# Reading a nanobody interface on oligoendopeptidase F

The target is bacterial oligoendopeptidase F, possibly just one domain of it: MENDIKKLDSFKGHLHTSSHTLLNCLLLEEELLMTLTKLYSYASLKESTDRTNPSIQANSSKISALWTKVHTALSFIHNEILIFGEGTIEKYLTEETKLEPFRKSLLEILQKRQHTLHPLQ

The starting binder is a nanobody of 118 residues: ELQLVESGGGLVQAGGSLTVSCAASGRTDSTFFYGWSRQAPGKERELVAVISIHGGIFYADTVKGRFTISRDNAKNTLYLQMNSLKPEDTAMYYCAALVRGPRFSFYWGQGTQVTVSG

The site is helical. In the starting model, the binder's CDR1 and CDR2 loops cover a largely nonpolar patch at target L33, M34 and T37, and CDR2 extends to target E30, F102 and S105. CDR3 meets the rings of target Y40, W67 and H71, while the framework rests against target K38, S41 and L45. Residues are numbered sequentially along each chain, without an antibody numbering scheme.

All structures and outcomes here are computational predictions, and real binding may differ. Each candidate makes one replacement in the parent, meaning the best design up to that point.

## CDR2 and a position in CDR3

What does S52H do in CDR2? The candidate is inferior by the score, so the starting design remains the parent. Binder S52 sits against target E30 and hydrogen bonds to it, a natural pairing of hydroxyl and carboxylate. With histidine, the binder cannot be placed reliably. The ring may be too bulky, though there are no trustworthy new contacts to confirm that.

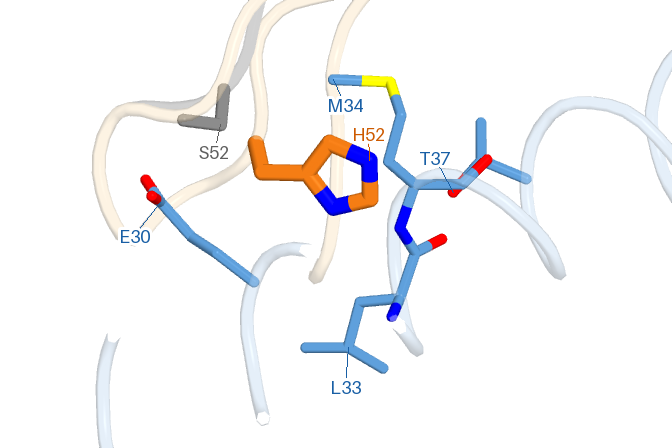
S52H beside target E30, L33, M34 and T37, with the old side chain in gray, the new one in orange and target residues in blue. Each close-up shows one of several predicted models, with close polar atoms joined by dashes; only those that persist from model to model count as bonds in the text.

How does S105L, in the binder's CDR3, fare? It scores about level with the parent and is not kept. Neither serine nor leucine makes a lasting contact here, so the added nonpolar surface appears to have nothing to cover. Elsewhere, binder L47 loses contact with target S41 at no evident cost.

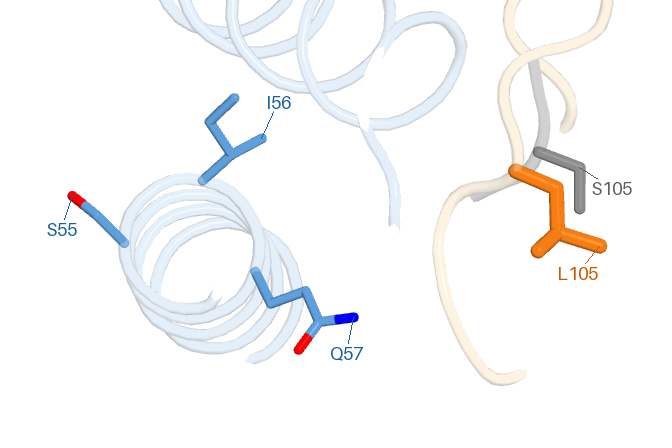
The binder's S105L replacement, shown with target S55, I56 and Q57.

What happens when G56R puts a long, positive side chain into CDR2? The score is essentially unchanged, and glycine stays. Binder G56 only grazes target E30 and M34, whereas arginine forms a salt bridge with E30. Binder H54 also gains packing and a hydrogen bond with that glutamate. The cost of ordering arginine and stripping water from the charges may cancel the benefit.

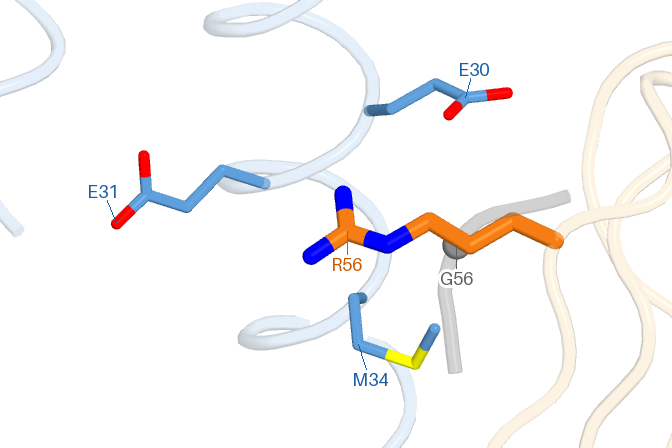
G56R with target E30, E31 and M34.

What about F58W, which enlarges an aromatic ring in CDR2? This candidate outperforms the parent in silico and takes its place. Tryptophan lies against target M34 and K38, just as phenylalanine does, and its broader face may better cover the methionine and the hydrocarbon part of the lysine. Changes elsewhere could also contribute: binder H54 gains packing and a hydrogen bond with target E30, and binder F104 reaches target L36, although binder L98 leaves target W67.

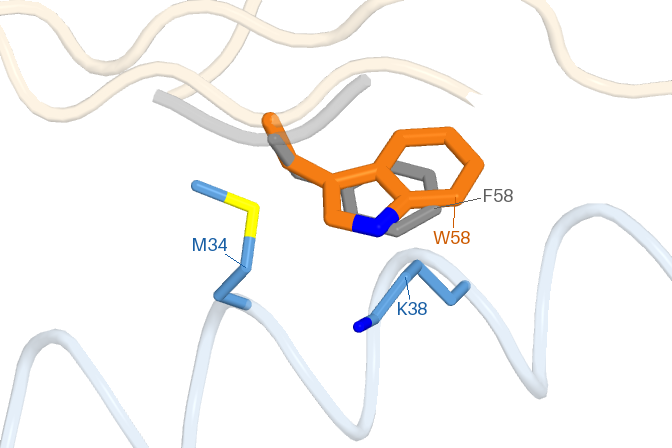
F58W with target M34 and K38.

With W58 in place, how does H54Q perform in the same loop? It is predicted to destabilize the complex severely and is dropped. In the parent, binder H54 hydrogen bonds to target E30 and S105 while nestling against both of them and against target P101 and F102. The glutamine candidate has no dependable binding geometry. Glutamine can form hydrogen bonds too, which suggests that the shape of histidine's ring matters.

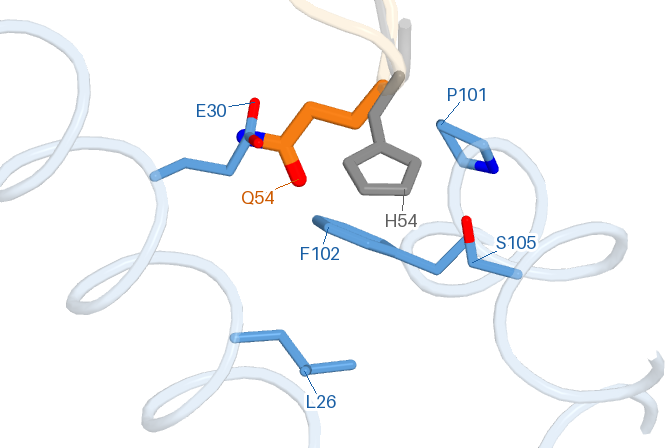
H54Q overlaid on the parent's pose, with target L26, E30, P101, F102 and S105.

What follows when S52N trades a CDR2 hydroxyl for an amide? The candidate is far inferior by the score, and serine stays. The parent's S52 hydrogen bonds to target E30, but with asparagine the prediction settles on no convincing complex. As with histidine at this position, polarity seems insufficient, perhaps because a larger group cannot meet the glutamate at the same distance and angle.

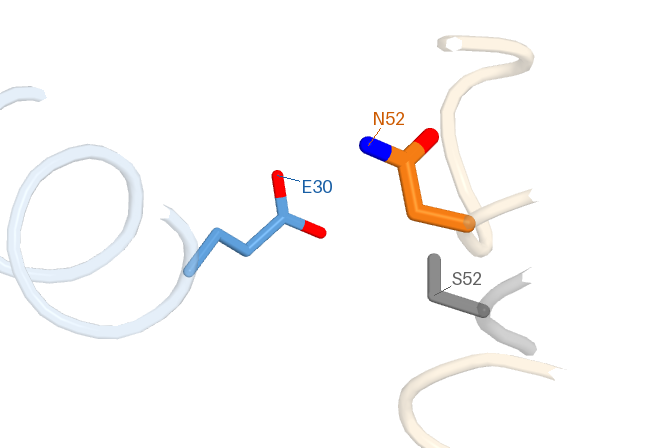
S52N with target E30.

And H54R, which brings a full positive charge to CDR2? It underperforms in silico by a wide margin and is set aside. Arginine might seem a good partner for target E30, yet the binder's placement becomes uncertain. Taken with glutamine, this suggests that a flexible polar chain is a poor substitute for a compact ring spanning target E30 and S105.

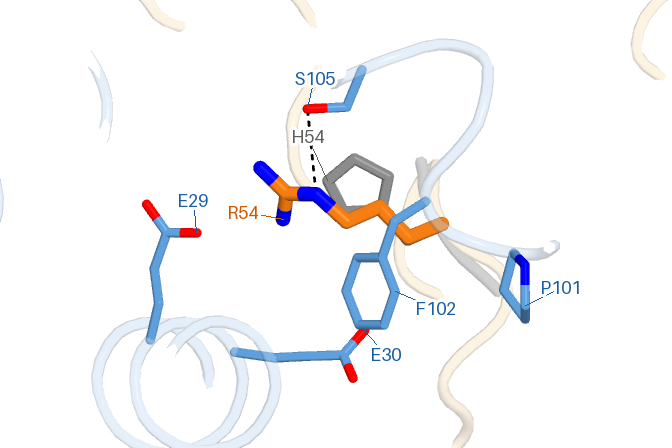
H54R with target E29, E30, P101, F102 and S105.

Does I53K, next door in CDR2, make a difference? It roughly ties with the parent, which keeps isoleucine. Both side chains merely brush target S105. Swapping a hydrocarbon for a charge is a substantial chemical change, so the flat result suggests that this side chain is not tightly buried against the target.

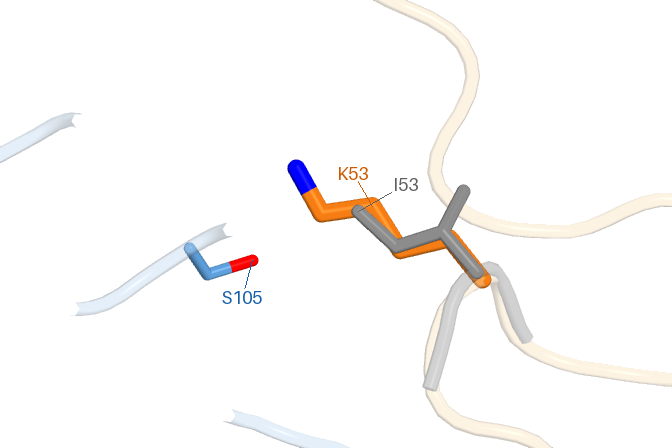
I53K with target S105.

## The loops around target L33, T37 and W67

What does shortening a CDR3 side chain with L98V do? It is predicted to stabilize the complex, and V98 joins W58 in the parent. Leucine rests against target T37, while valine scarcely reaches it, and binder R100 gains contact with target W67. The smaller, beta-branched residue may let the loop settle more favorably, an indirect benefit that would outweigh the reduced local contact.

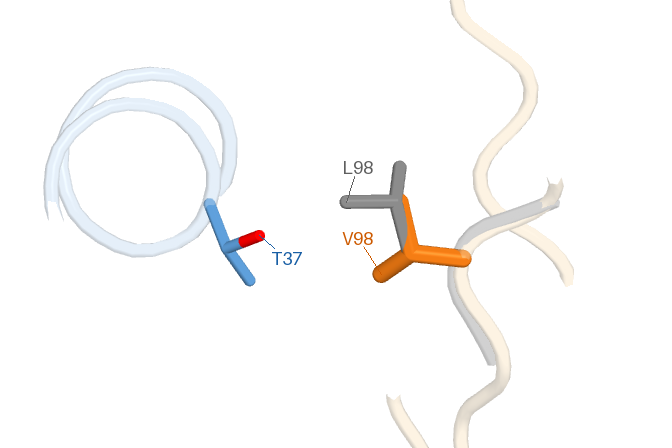
L98V with target T37.

How does the binder respond to F32Y, which adds a hydroxyl in CDR1? The predicted effect is neutral, and phenylalanine is retained. Either ring lies against target L33. The backbone of binder G101 gains a hydrogen bond to target H71, but binder H54 loses packing with target E30 and P101, and binder R100 loses it with target W67. These changes may offset one another.

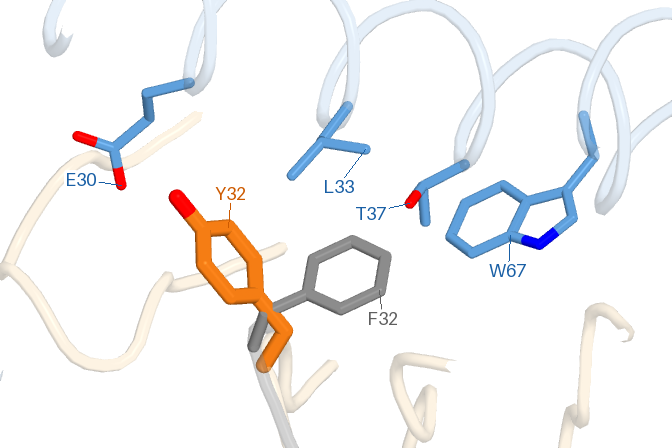
F32Y with target E30, L33, T37 and W67.

What if P102V removes a proline from CDR3? The candidate is comparable to the parent by the score and is not carried forward. Proline only skims target W67 and H71, and valine has no consistent partner. In this parent, neither side chain appears to contribute much to the interface.

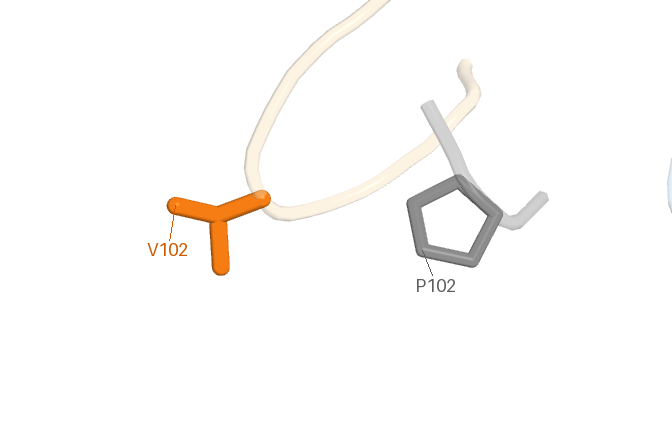
P102V with the parent overlaid on the candidate's pose and no target residue near enough to draw.

What comes of I53L, an exchange of isomers in CDR2? It is predicted to destabilize the complex greatly, so isoleucine stays. A glancing contact with target S105 gives way to one with target L33, and the binder shifts. Binder F32 and F33 lose target L33, and F33 also loses target M34. New contacts from binder Y34 and V50 to target T37, and from binder W108 to target S44, apparently do not compensate. Since lysine is tolerated here, the local contacts do not explain why leucine is so disruptive.

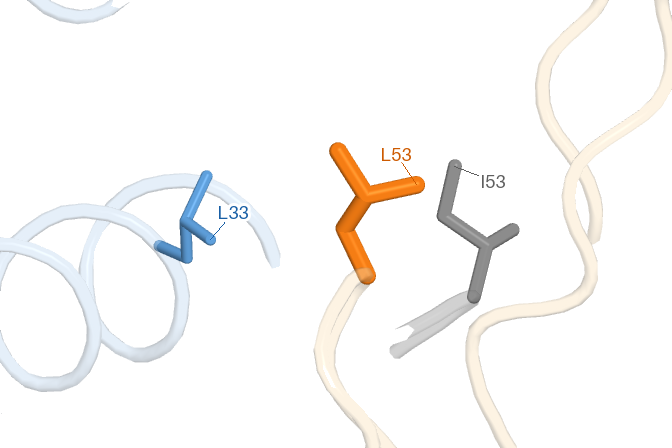
I53L with target L33, the parent overlaid on the candidate's pose.

How does R100P fare, exchanging a flexible, charged CDR3 residue for a rigid one? It is superior by the score and becomes the parent, with W58 and V98 retained. Arginine forms a salt bridge with target E29 and leans on target W67. Proline gives up the bridge and fits against both L33 and W67 of the target. Binder F106 gains target T37 as binder F33 loses it, and binder H54 lets go of target E30. A compact nonpolar ring plausibly suits this leucine and tryptophan surface, and it may also stiffen the loop in a useful shape.

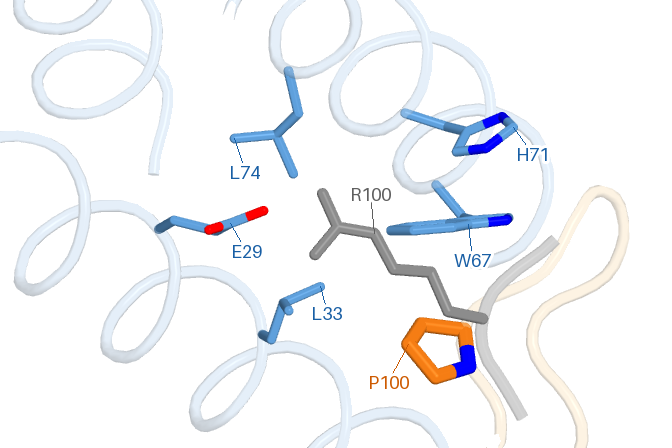
R100P with target E29, L33, W67, H71 and L74.

What does the nonpolar replacement S52I do in CDR2? It heavily underperforms the new parent in silico and is discarded. Isoleucine touches target E30, L33 and M34 but cannot make serine's hydrogen bond to E30. The binder moves: its V50 gains target T37, while its F32, F33 and H54 lose target E30, M34 and P101, respectively. Histidine, asparagine and isoleucine are all larger than serine, so limited room is a plausible common explanation.

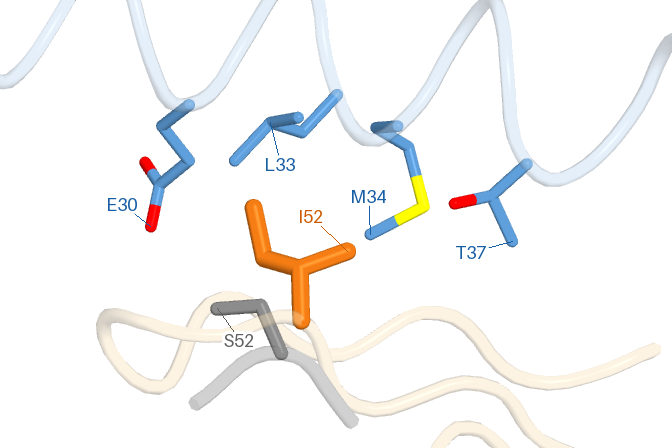
S52I with target E30, L33, M34 and T37, the parent overlaid on the candidate's pose.

## Aromatic positions in CDR3 and CDR1

What happens when F104N puts a small amide into CDR3? The result is far inferior by the score, and the parent stands. Binder F104 lies among target L36, T37, Y40 and W67, whereas asparagine holds no stable contact. Binder P100 trades target L33 for H71, and binder F32 and H54 lose target E30 and P101, respectively, although binder F33 regains target T37. Leaving a largely hydrophobic patch uncovered is the likely cost.

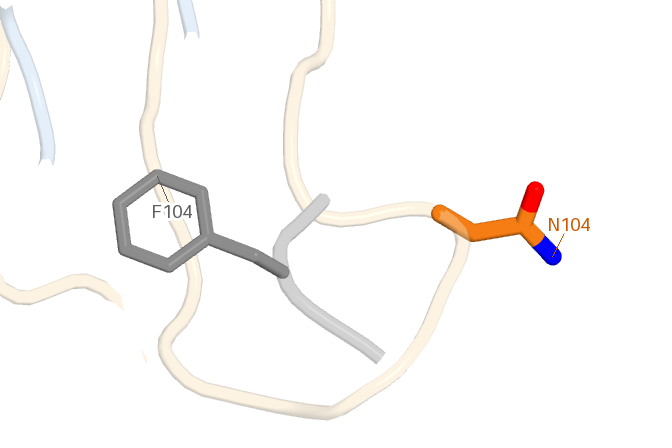
F104N with the parent overlaid on the candidate's pose and no target residue near enough to draw.

How does F104M compare at the same position? It also underperforms the parent in silico, though less severely, and is not kept. Methionine retains target L36, Y40 and W67 but misses T37. Binder L47 also loses target S41, and binder P100 loses target L33. The order of phenylalanine, then methionine, then asparagine suggests that nonpolar bulk does part of the job and a flat aromatic ring does it better.

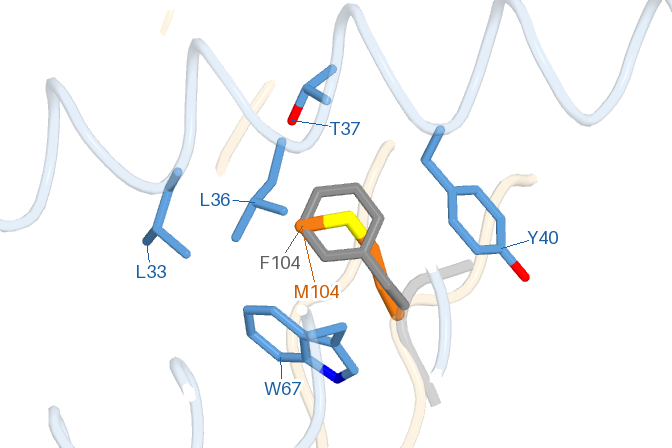
F104M with target L33, L36, T37, Y40 and W67.

What does the same exchange do in CDR1, as F33M? It is predicted to destabilize the complex strongly, so phenylalanine remains. Binder F33 covers target E30, L33 and M34, while methionine finds no lasting contact and the binder slides. Binder V50 gains target T37, but binder F32 loses target E30, binder P100 loses target L33, and the backbone of binder P102 loses its hydrogen bond to target W67. The ring may help position CDR3 as well as its own loop.

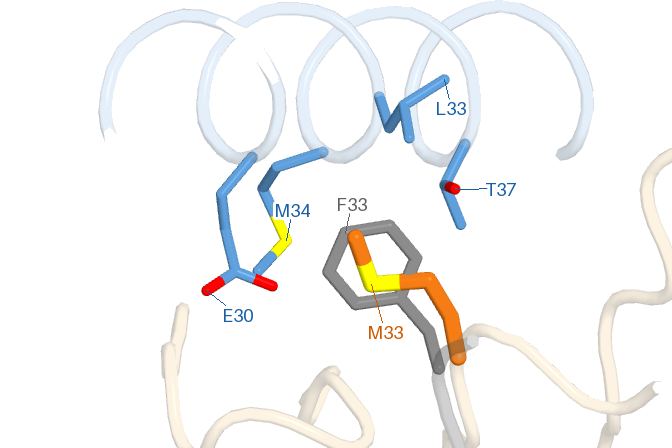
F33M with target E30, L33, M34 and T37.

And what of F33P, which places a proline in CDR1? This candidate is much inferior by the score and is not adopted. Proline keeps none of phenylalanine's contacts with target E30, L33 and M34, and the binder docks in a different arrangement. Backbone restriction may contribute, but the methionine result points to loss of the aromatic ring as the shared cause.

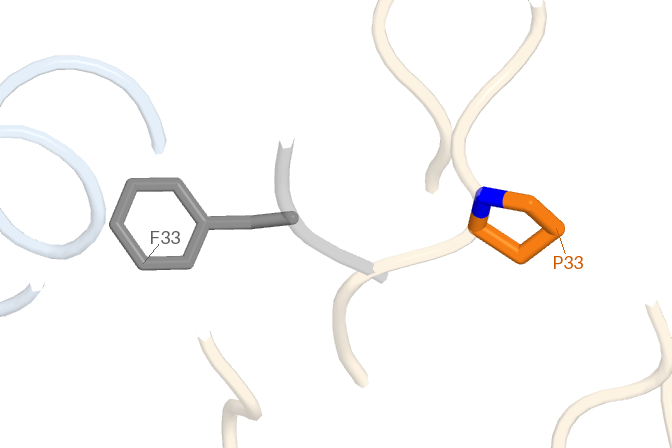
F33P with the parent overlaid on the candidate's pose and no target residue near enough to draw.

## The whole interface

The best design in the series carries F58W, L98V and R100P. It is far superior to the start by the score, and its interface is predicted with confidence.

Its sequence is: ELQLVESGGGLVQAGGSLTVSCAASGRTDSTFFYGWSRQAPGKERELVAVISIHGGIWYADTVKGRFTISRDNAKNTLYLQMNSLKPEDTAMYYCAAVVPGPRFSFYWGQGTQVTVSG

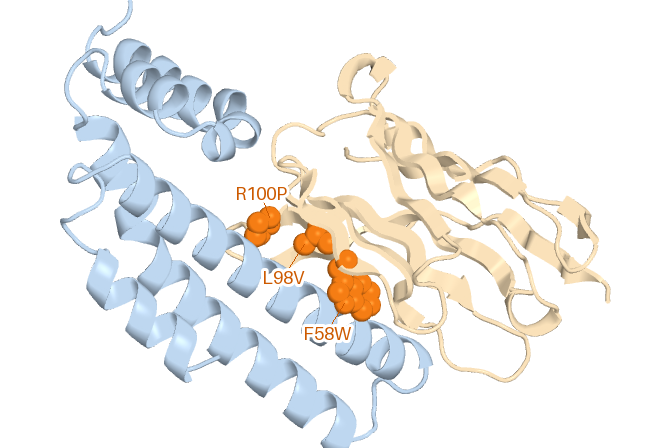
The whole final complex, with the target in pale blue, the binder in pale orange and side chains that differ from the start as orange spheres.

For this target, the predictions favor rings laid across the nonpolar faces of the helices. Binder F33 covers target L33 and M34, binder F104 sits among target L36, T37, Y40 and W67, and tryptophan is preferred to phenylalanine at binder position 58, over target M34 and K38. In CDR3 they favor a compact valine at 98 and a proline at 100 against target L33 and W67. Binder F32 and F106 add packing, and the backbones of binder G101 and P102 hydrogen bond to target W67. The framework extends the interface, including a salt bridge from binder E44 to target K46.

The favored polar contacts depend on shape: a small serine at binder position 52 for target E30, and a histidine at 54 for target P101, F102 and S105. The predictions argue against enlarging binder S52, putting flexible polar chains in place of H54, removing the aromatic rings of F33 or F104, or using leucine at 53. They show no reward for extra nonpolar surface that does not reach the target, and they favor close fit over salt bridges to target E29 or E30.